A methionine on a helix near the N-terminus sits at the center of this binding site, flanked by a tyrosine, a leucine and lysines. The target is a helix-turn-helix transcriptional regulator from Bacilli, possibly one domain of it. All structures and binding outcomes here come from computation, not from experiment.

Target sequence: MNKIAGYRKMLGKSQKQIATNFNISEQAYRNKEKGRTEFKKGEMQIFKNLLVNQGFTNITIDDIFFDHQPTQTDSLEKEVN

Starting minibinder, 72 residues: PSPVENMIAQLERHAAESPVMRPEIERQIEVLREAARDGFSELALEQGAQMVLRRVEAEARVERERAERAAQ

Backbone model:
């Protein structure tokens, strides 16, 4: 599951509900969530605002859209925090 | 146990106490567990779990109040 889908599900929102917030079709949103097309800057800000309003108080656009997931190099070099 | 695991345990208790809410609560627990497997940061998981728990606790309170009114 990608991080965008994870955050959306934690919000309790369907793809259709988020698509309405972005003023796009459900299929257009699904393509963005799957990574087939890019999110616009305004869409990223709308999504971040939804998360902030629900209690993700220090979350950034980078945390949501530009994931810093461990790579194989990070896994080899990772240290607990 | 981590703060996230503690909050999941609280969610499981709410699910055991409310058959009406159980399917939704269990779905939310799975969302949190999938996020943990997918490498969400500890902070993101804690904030997400807290949001879910607050929502579940608010709904449990509403259901309890409705049941009390219906019984009177």
């Amino acid at each position: 599951m990608n991080k965008i889908a994870g955050y959306r599900k934690m919000l309790g929102k369907s793809q259709k509900q988020i698509a309405t917030n972005f003023n796009i079709s459900e299929q257009a949103y699904r393509n963005k969530e799957k990574g087939r097309t890019e999110f616009k800057k305004g869409e990223m800000q709308i999504f971040k605002n939804l998360l902030v309003n629900q209690g993700f108080t220090n979350i950034t656009i980078d945390d949501i859209f530009f994931d810093h997931q461990p790579t194989q190099t990070d896994s080899l070099e990772k240290e607990v925090n | 146990p981590s703060p996230v695991e503690n909050m999941i345990a609280q969610l499981e208790r709410h699910a055991a106490e409310s058959p009406v809410m159980r399917p939704e609560i269990e779905r939310q627990i799975e969302v949190l567990r999938e996020a943990a497997r997918d490498g969400f940061s500890e902070l993101a998981l804690e904030q997400g779990a807290q949001m879910v728990l607050r929502r579940v606790e608010a709904e449990a309170r509403v259901e309890r109040e409705r049941a009390e009114r219906a019984a009177q």

At the start, the binder's helix 2 rests Val31 on target Lys9 and Met10, and Asp38 on target Met1. Phe40, in the following loop, lies against target Lys3, Gly6, Tyr7 and Met10. Helix 3 brings Ala44 to target Tyr7, Gln47 to Phe56, and Met51 to Met10, Leu11, Gln54 and Phe56. Every replacement is made in the binder, and each variant is compared with the parent sequence, the best design up to that point.

Problem: Is Ala44Arg likely to hurt the interaction with the target?

Solution: No, it is predicted to help. Alanine at this helix 3 position reaches only target Tyr7. Arginine keeps that contact, extends along target Ile59 and forms a salt bridge with Asp63. Its long aliphatic stem and charged tip probably suit a hydrophobic patch with an acid at its edge. Arg44 enters the parent sequence.

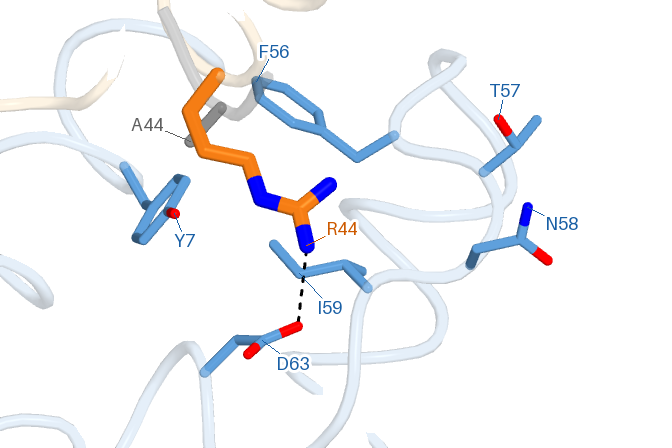
Ala44Arg near target Tyr7, Ile59 and Asp63, with the old side chain gray, the new one orange and target residues blue. Here and below, any dashes link polar atoms that lie close in one sampled model; the text follows the consensus of the predictions, so the two can differ.

Problem: Does Val52Ile damage the interface?

Solution: No, modelled binding benefits. Both side chains on helix 3 only graze target Met10, so the contacts do not explain the gain. Isoleucine's extra carbon may fill space a little better. Ile52 is carried forward.

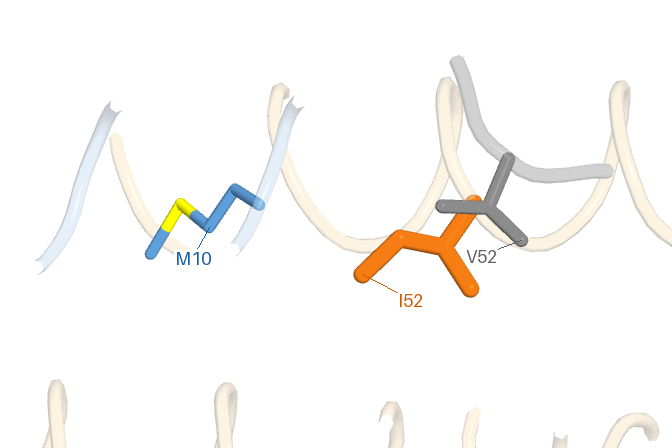
Val52Ile beside target Met10.

Problem: Would Val31Ser + Arg44Leu + Arg55Asn count as affinity maturation?

Solution: No, predicted affinity erodes sharply, and the variant has no reliable docked position. In the parent sequence, Val31 covers target Lys9 and Met10, Arg44 pairs with Asp63 and hydrogen-bonds to the Thr57 backbone, and Arg55 bonds to the Met10 backbone. Serine offers less nonpolar surface, leucine has no charge and asparagine has less reach. Any of these could matter, and the variant is dropped.

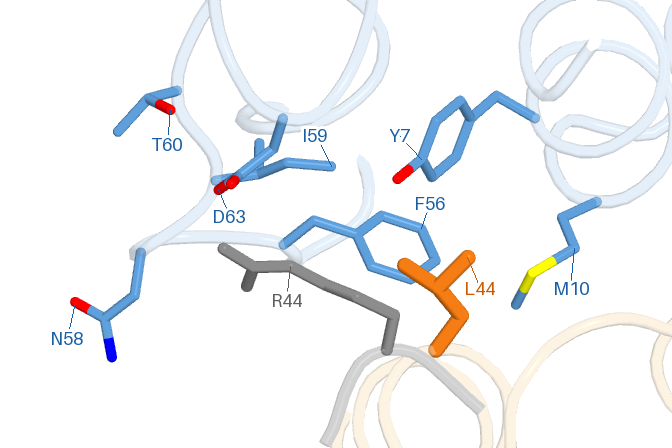
Arg44Leu with target Tyr7, Ile59 and Asp63.

Problem: Should Glu34Asp + Gly48Glu + Arg55Tyr be expected to hurt the interaction?

Solution: Yes, the prediction is far worse, with no convincing placement. Binder Glu34 had a salt bridge to target Lys9, Gly48 lay just within reach of Met10 and Phe56, and Arg55 bonded to the Met10 backbone. A shorter acid, a charge beside hydrophobic residues and the loss of arginine's donors are all plausible, inseparable causes. The parent sequence stays.

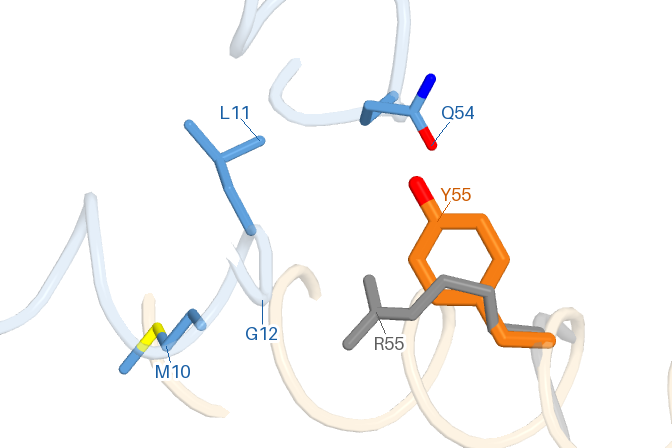
Arg55Tyr, overlaid on the parent pose, near target Met10, Leu11 and Gly12.

Problem: Does the interface suffer with Val31Phe + Leu45Arg + Met51Gln?

Solution: Yes, computed binding suffers greatly. Phe31 adds target Gly6 to valine's contacts, while Arg45 loses leucine's light touch on Met10. Gln51 packs against target Gln54 and bonds to its backbone, but gives up Met10, Leu11 and Phe56. The binder shifts, losing the salt bridge from its Glu34 to target Lys9 and a hydrogen bond from its Gln47 to the target Thr57 backbone. The new contacts apparently cannot repay these losses, and nothing is kept.

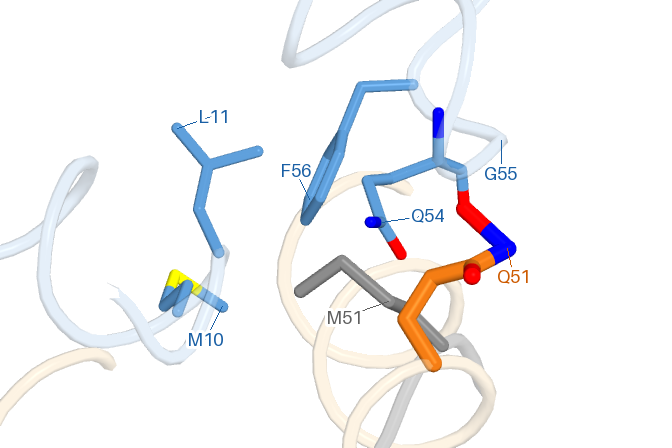
Met51Gln among target Met10, Leu11, Gln54 and Phe56.

Problem: Is Ala35Ile + Phe40Trp + Arg44Met an affinity-maturing combination?

Solution: No, modelled affinity falls steeply, and no trustworthy complex emerges. Ala35 just reached target Met10, and Phe40 fitted against Lys3, Gly6, Tyr7 and Met10, so larger side chains may crowd this helix. Methionine also cannot reproduce Arg44's salt bridge to target Asp63. No single replacement can be blamed, and all are discarded.

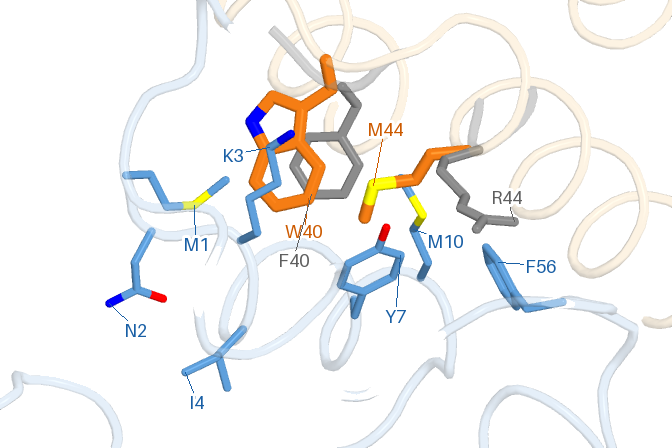
Phe40Trp + Arg44Met, overlaid on the parent pose, with target Lys3, Tyr7, Met10 and Phe56.

Problem: Is Glu26Leu + Asp38Asn + Met51Val likely to weaken the interaction?

Solution: No, it should strengthen it, by prediction. Position 26 makes no lasting target contact either way. Asp38 only brushed target Lys3 in the parent sequence, whereas Asn38 rests on Met1. Val51 keeps target Gln54 and Phe56 but releases Met10 and Leu11. Meanwhile, binder Ile52 settles onto target Met10, and binder Glu34 loses its salt bridge to Lys9. The smaller valine may let helix 3 seat differently, though the credit cannot be divided. All three replacements join the parent sequence.

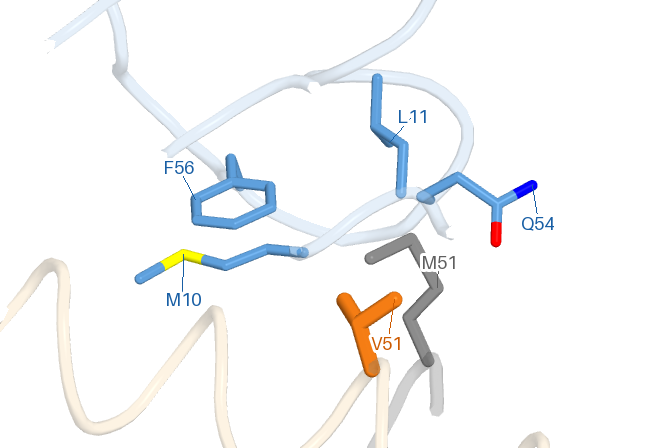
Met51Val with target Met10, Leu11, Gln54 and Phe56.

Problem: Does Glu57Arg harm the interface?

Solution: No, binding is expected to hold about level. Neither side chain at this helix 3 position engages the target, which probably explains why reversing the charge matters so little. Glu57 stays.

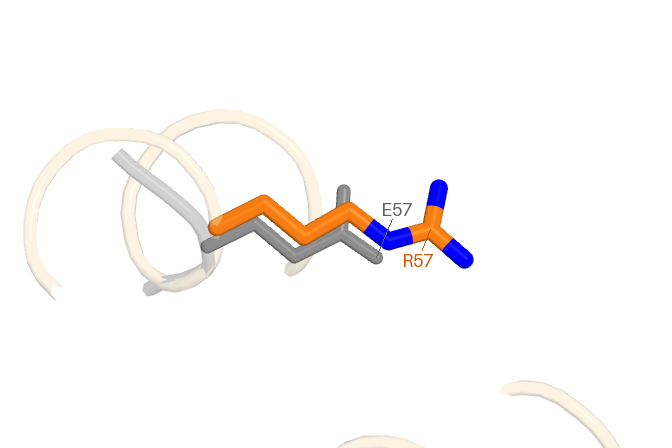
Glu57Arg, with no target residue close enough to draw.

Problem: Does Gln10Arg mature affinity?

Solution: No, predicted affinity stays flat. This helix 1 position has no steady target contact before or after. Binder Ile52 loses its packing on target Met10, with little apparent cost. The parent sequence is unchanged.

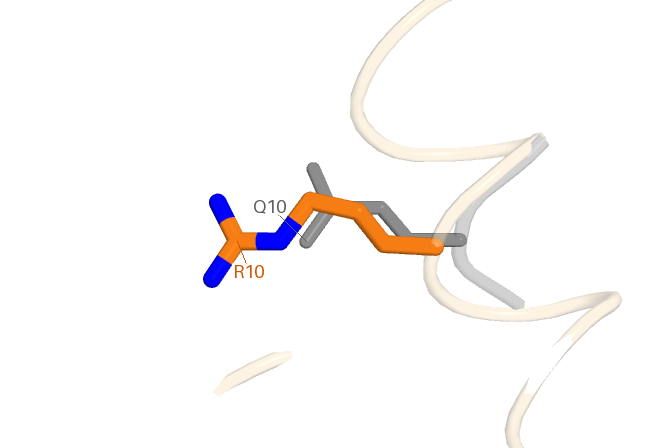
Gln10Arg, with no target residue nearby.

Problem: Is His14Leu likely to hurt the interaction?

Solution: No, the modelled interaction is much the same. Histidine and leucine on helix 1 both stay clear of the target, so the added hydrophobicity has no partner there. His14 is retained.

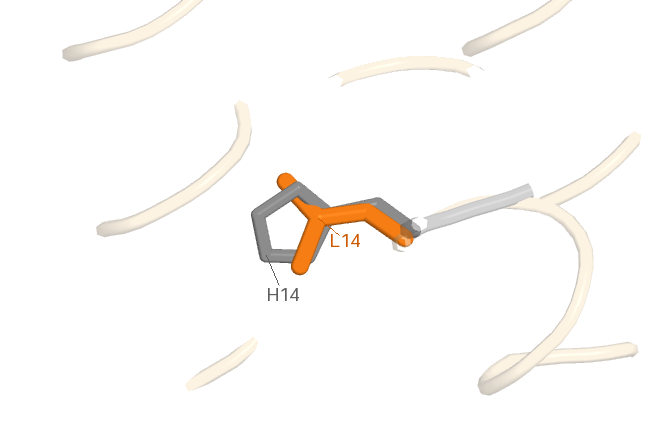
His14Leu, with no target residue in range.

Problem: Does Val20Ala damage the interface?

Solution: No, computed binding holds. This loop residue lies outside the interface in both forms, so trimming it removes no target contact. Val20 remains.

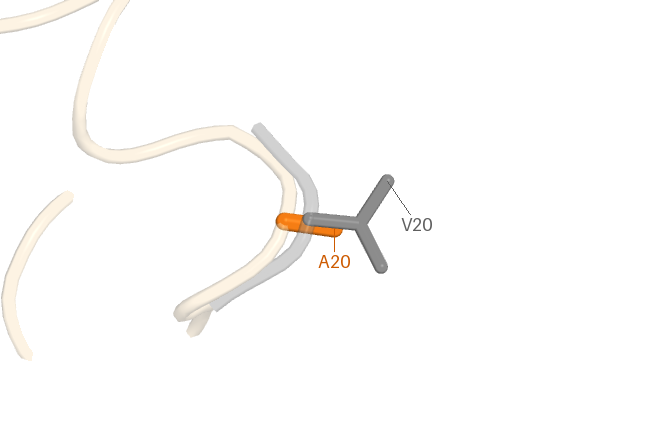
Val20Ala, with no target residue near enough to show.

Problem: Would Met21Leu be considered affinity-maturing?

Solution: No, expected affinity hardly moves. One hydrophobic residue replaces another on helix 2, and neither holds on to the target. The replacement is not kept.

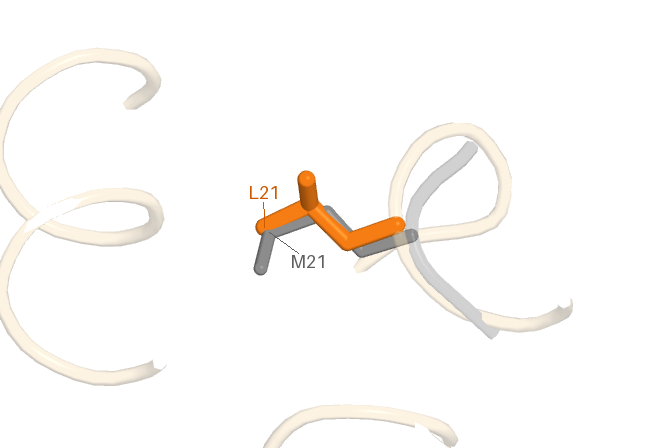
Met21Leu, with no target residue close by.

Problem: Might Ala35Met hurt the interaction?

Solution: Yes, it is predicted to hurt badly. Alanine on helix 2 skims target Met1 and Met10. Methionine packs on both and on Gly6, and binder Asn38 gains a hydrogen bond to the Met1 backbone. However, binder Val31 loses target Met10, and Phe40 loses Gly6. The larger side chain seems to displace its neighbors, which would also fit the earlier variant containing Ile35. Ala35 stays.

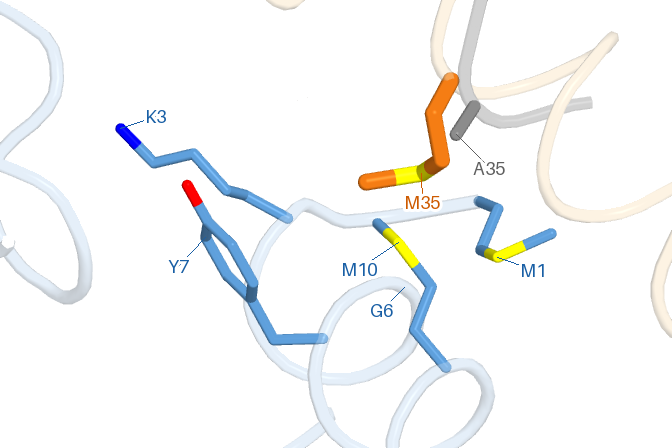
Ala35Met against target Met1, Gly6 and Met10.

Problem: Does Phe40Asn + Glu42Ser + Gly48Lys compromise the interface?

Solution: Yes, modelled binding suffers severely, and the binder cannot be placed with confidence. Asparagine removes the ring that spanned target Lys3, Gly6, Tyr7 and Met10. Lysine adds bulk and charge where glycine sat near target Met10 and Phe56. Glu42 had no steady contact, so the other two are likelier causes, though neither is isolated. The parent sequence stands.

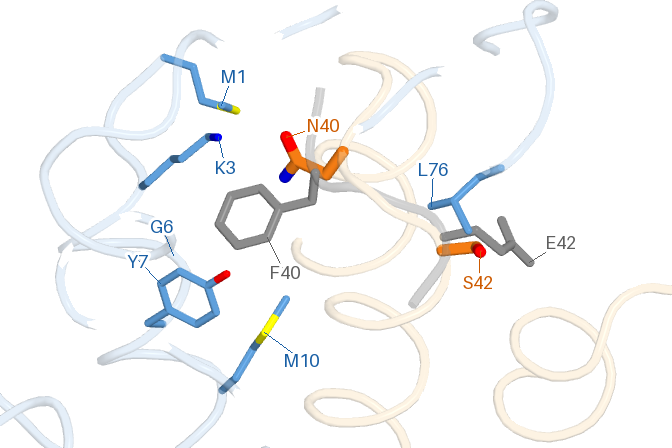
Phe40Asn + Glu42Ser, overlaid on the parent pose, with target Lys3, Gly6, Tyr7 and Met10.

Problem: Is Asn38Arg an affinity-maturing replacement?

Solution: No, computed affinity drops heavily. Asn38, at the end of helix 2, rests on target Met1, but Arg38 lands on Gly55 as the binder moves to a different pose. Aspartate and asparagine both fit here, so arginine may be too long or repelled by nearby target Lys3. Asn38 is kept.

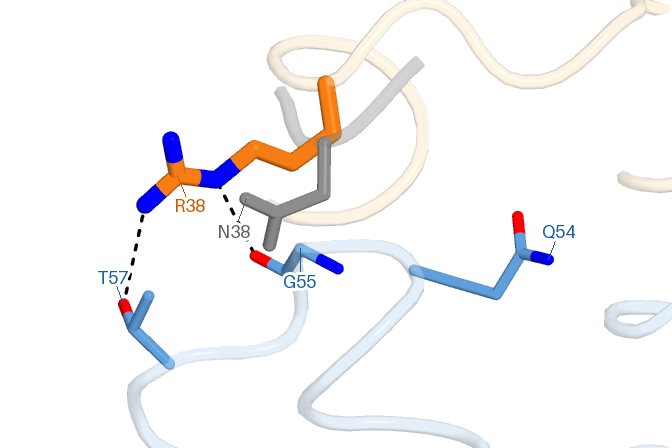
Asn38Arg, with the parent binder overlaid on the new pose, near target Gln54, Gly55 and Thr57.

Problem: Is Leu45Asn likely to hurt the interaction?

Solution: Yes, the prediction is much poorer, with no dependable binding arrangement. Leucine only brushes target Met10, too little to explain the loss. It may instead support the binder's own helical packing, a role that neither asparagine nor the arginine tried earlier would fill well. Leu45 remains.

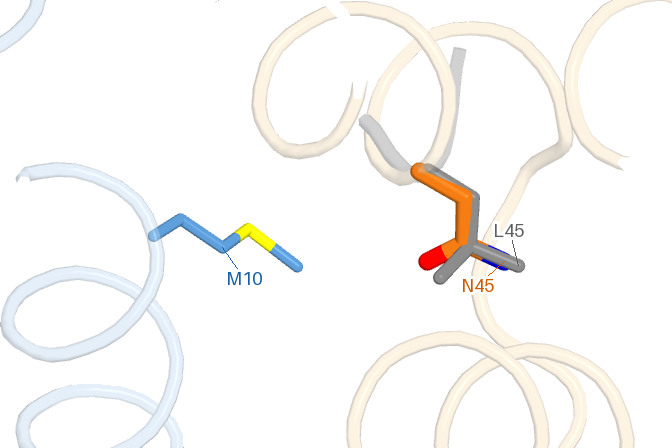
Leu45Asn, overlaid on the parent pose, near target Met10.

The best design carries Glu26Leu + Asp38Asn + Ala44Arg + Met51Val + Val52Ile. It is predicted to bind far better than the starting design, with a confidently modelled interface.

Final sequence: PSPVENMIAQLERHAAESPVMRPEILRQIEVLREAARNGFSELRLEQGAQVILRRVEAEARVERERAERAAQ

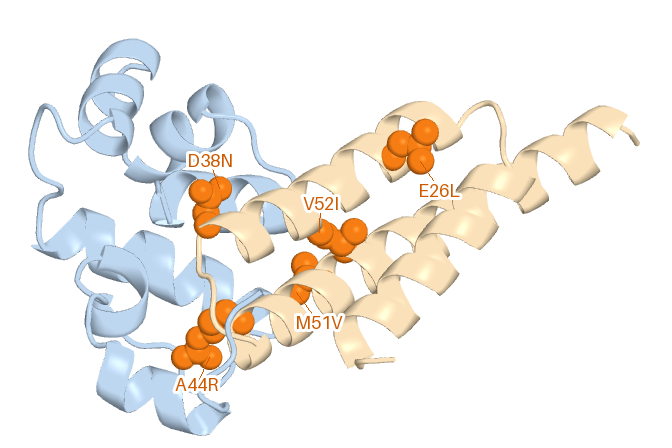
The whole final complex, with the target pale blue, the binder pale orange and side chains that differ from the start as orange spheres.

For this target, the predictions favor a hydrophobic center with polar contacts around it. Binder Val31, Phe40 and Ile52 surround target Met10, with the ring of Phe40 also covering Tyr7, while Val51 meets Gln54 and Phe56. Position 44 favors a long, positive side chain that passes target Tyr7 and Ile59 to reach Asp63. At the rim, binder Gln47 hydrogen-bonds to target Thr57, Arg54 to the Gln54 backbone, and Arg55 to the backbones of Met10 and Leu11.

The predictions also favor a small residue at binder position 35, a short polar one at 38 and leucine at 45. They argue against bulk at 35, arginine at 38 and polar residues at 45. Replacing Phe40, Gly48 or Arg55 looks risky too, although that evidence comes only from combined replacements. The single replacements tried away from the interface offer no predicted gain.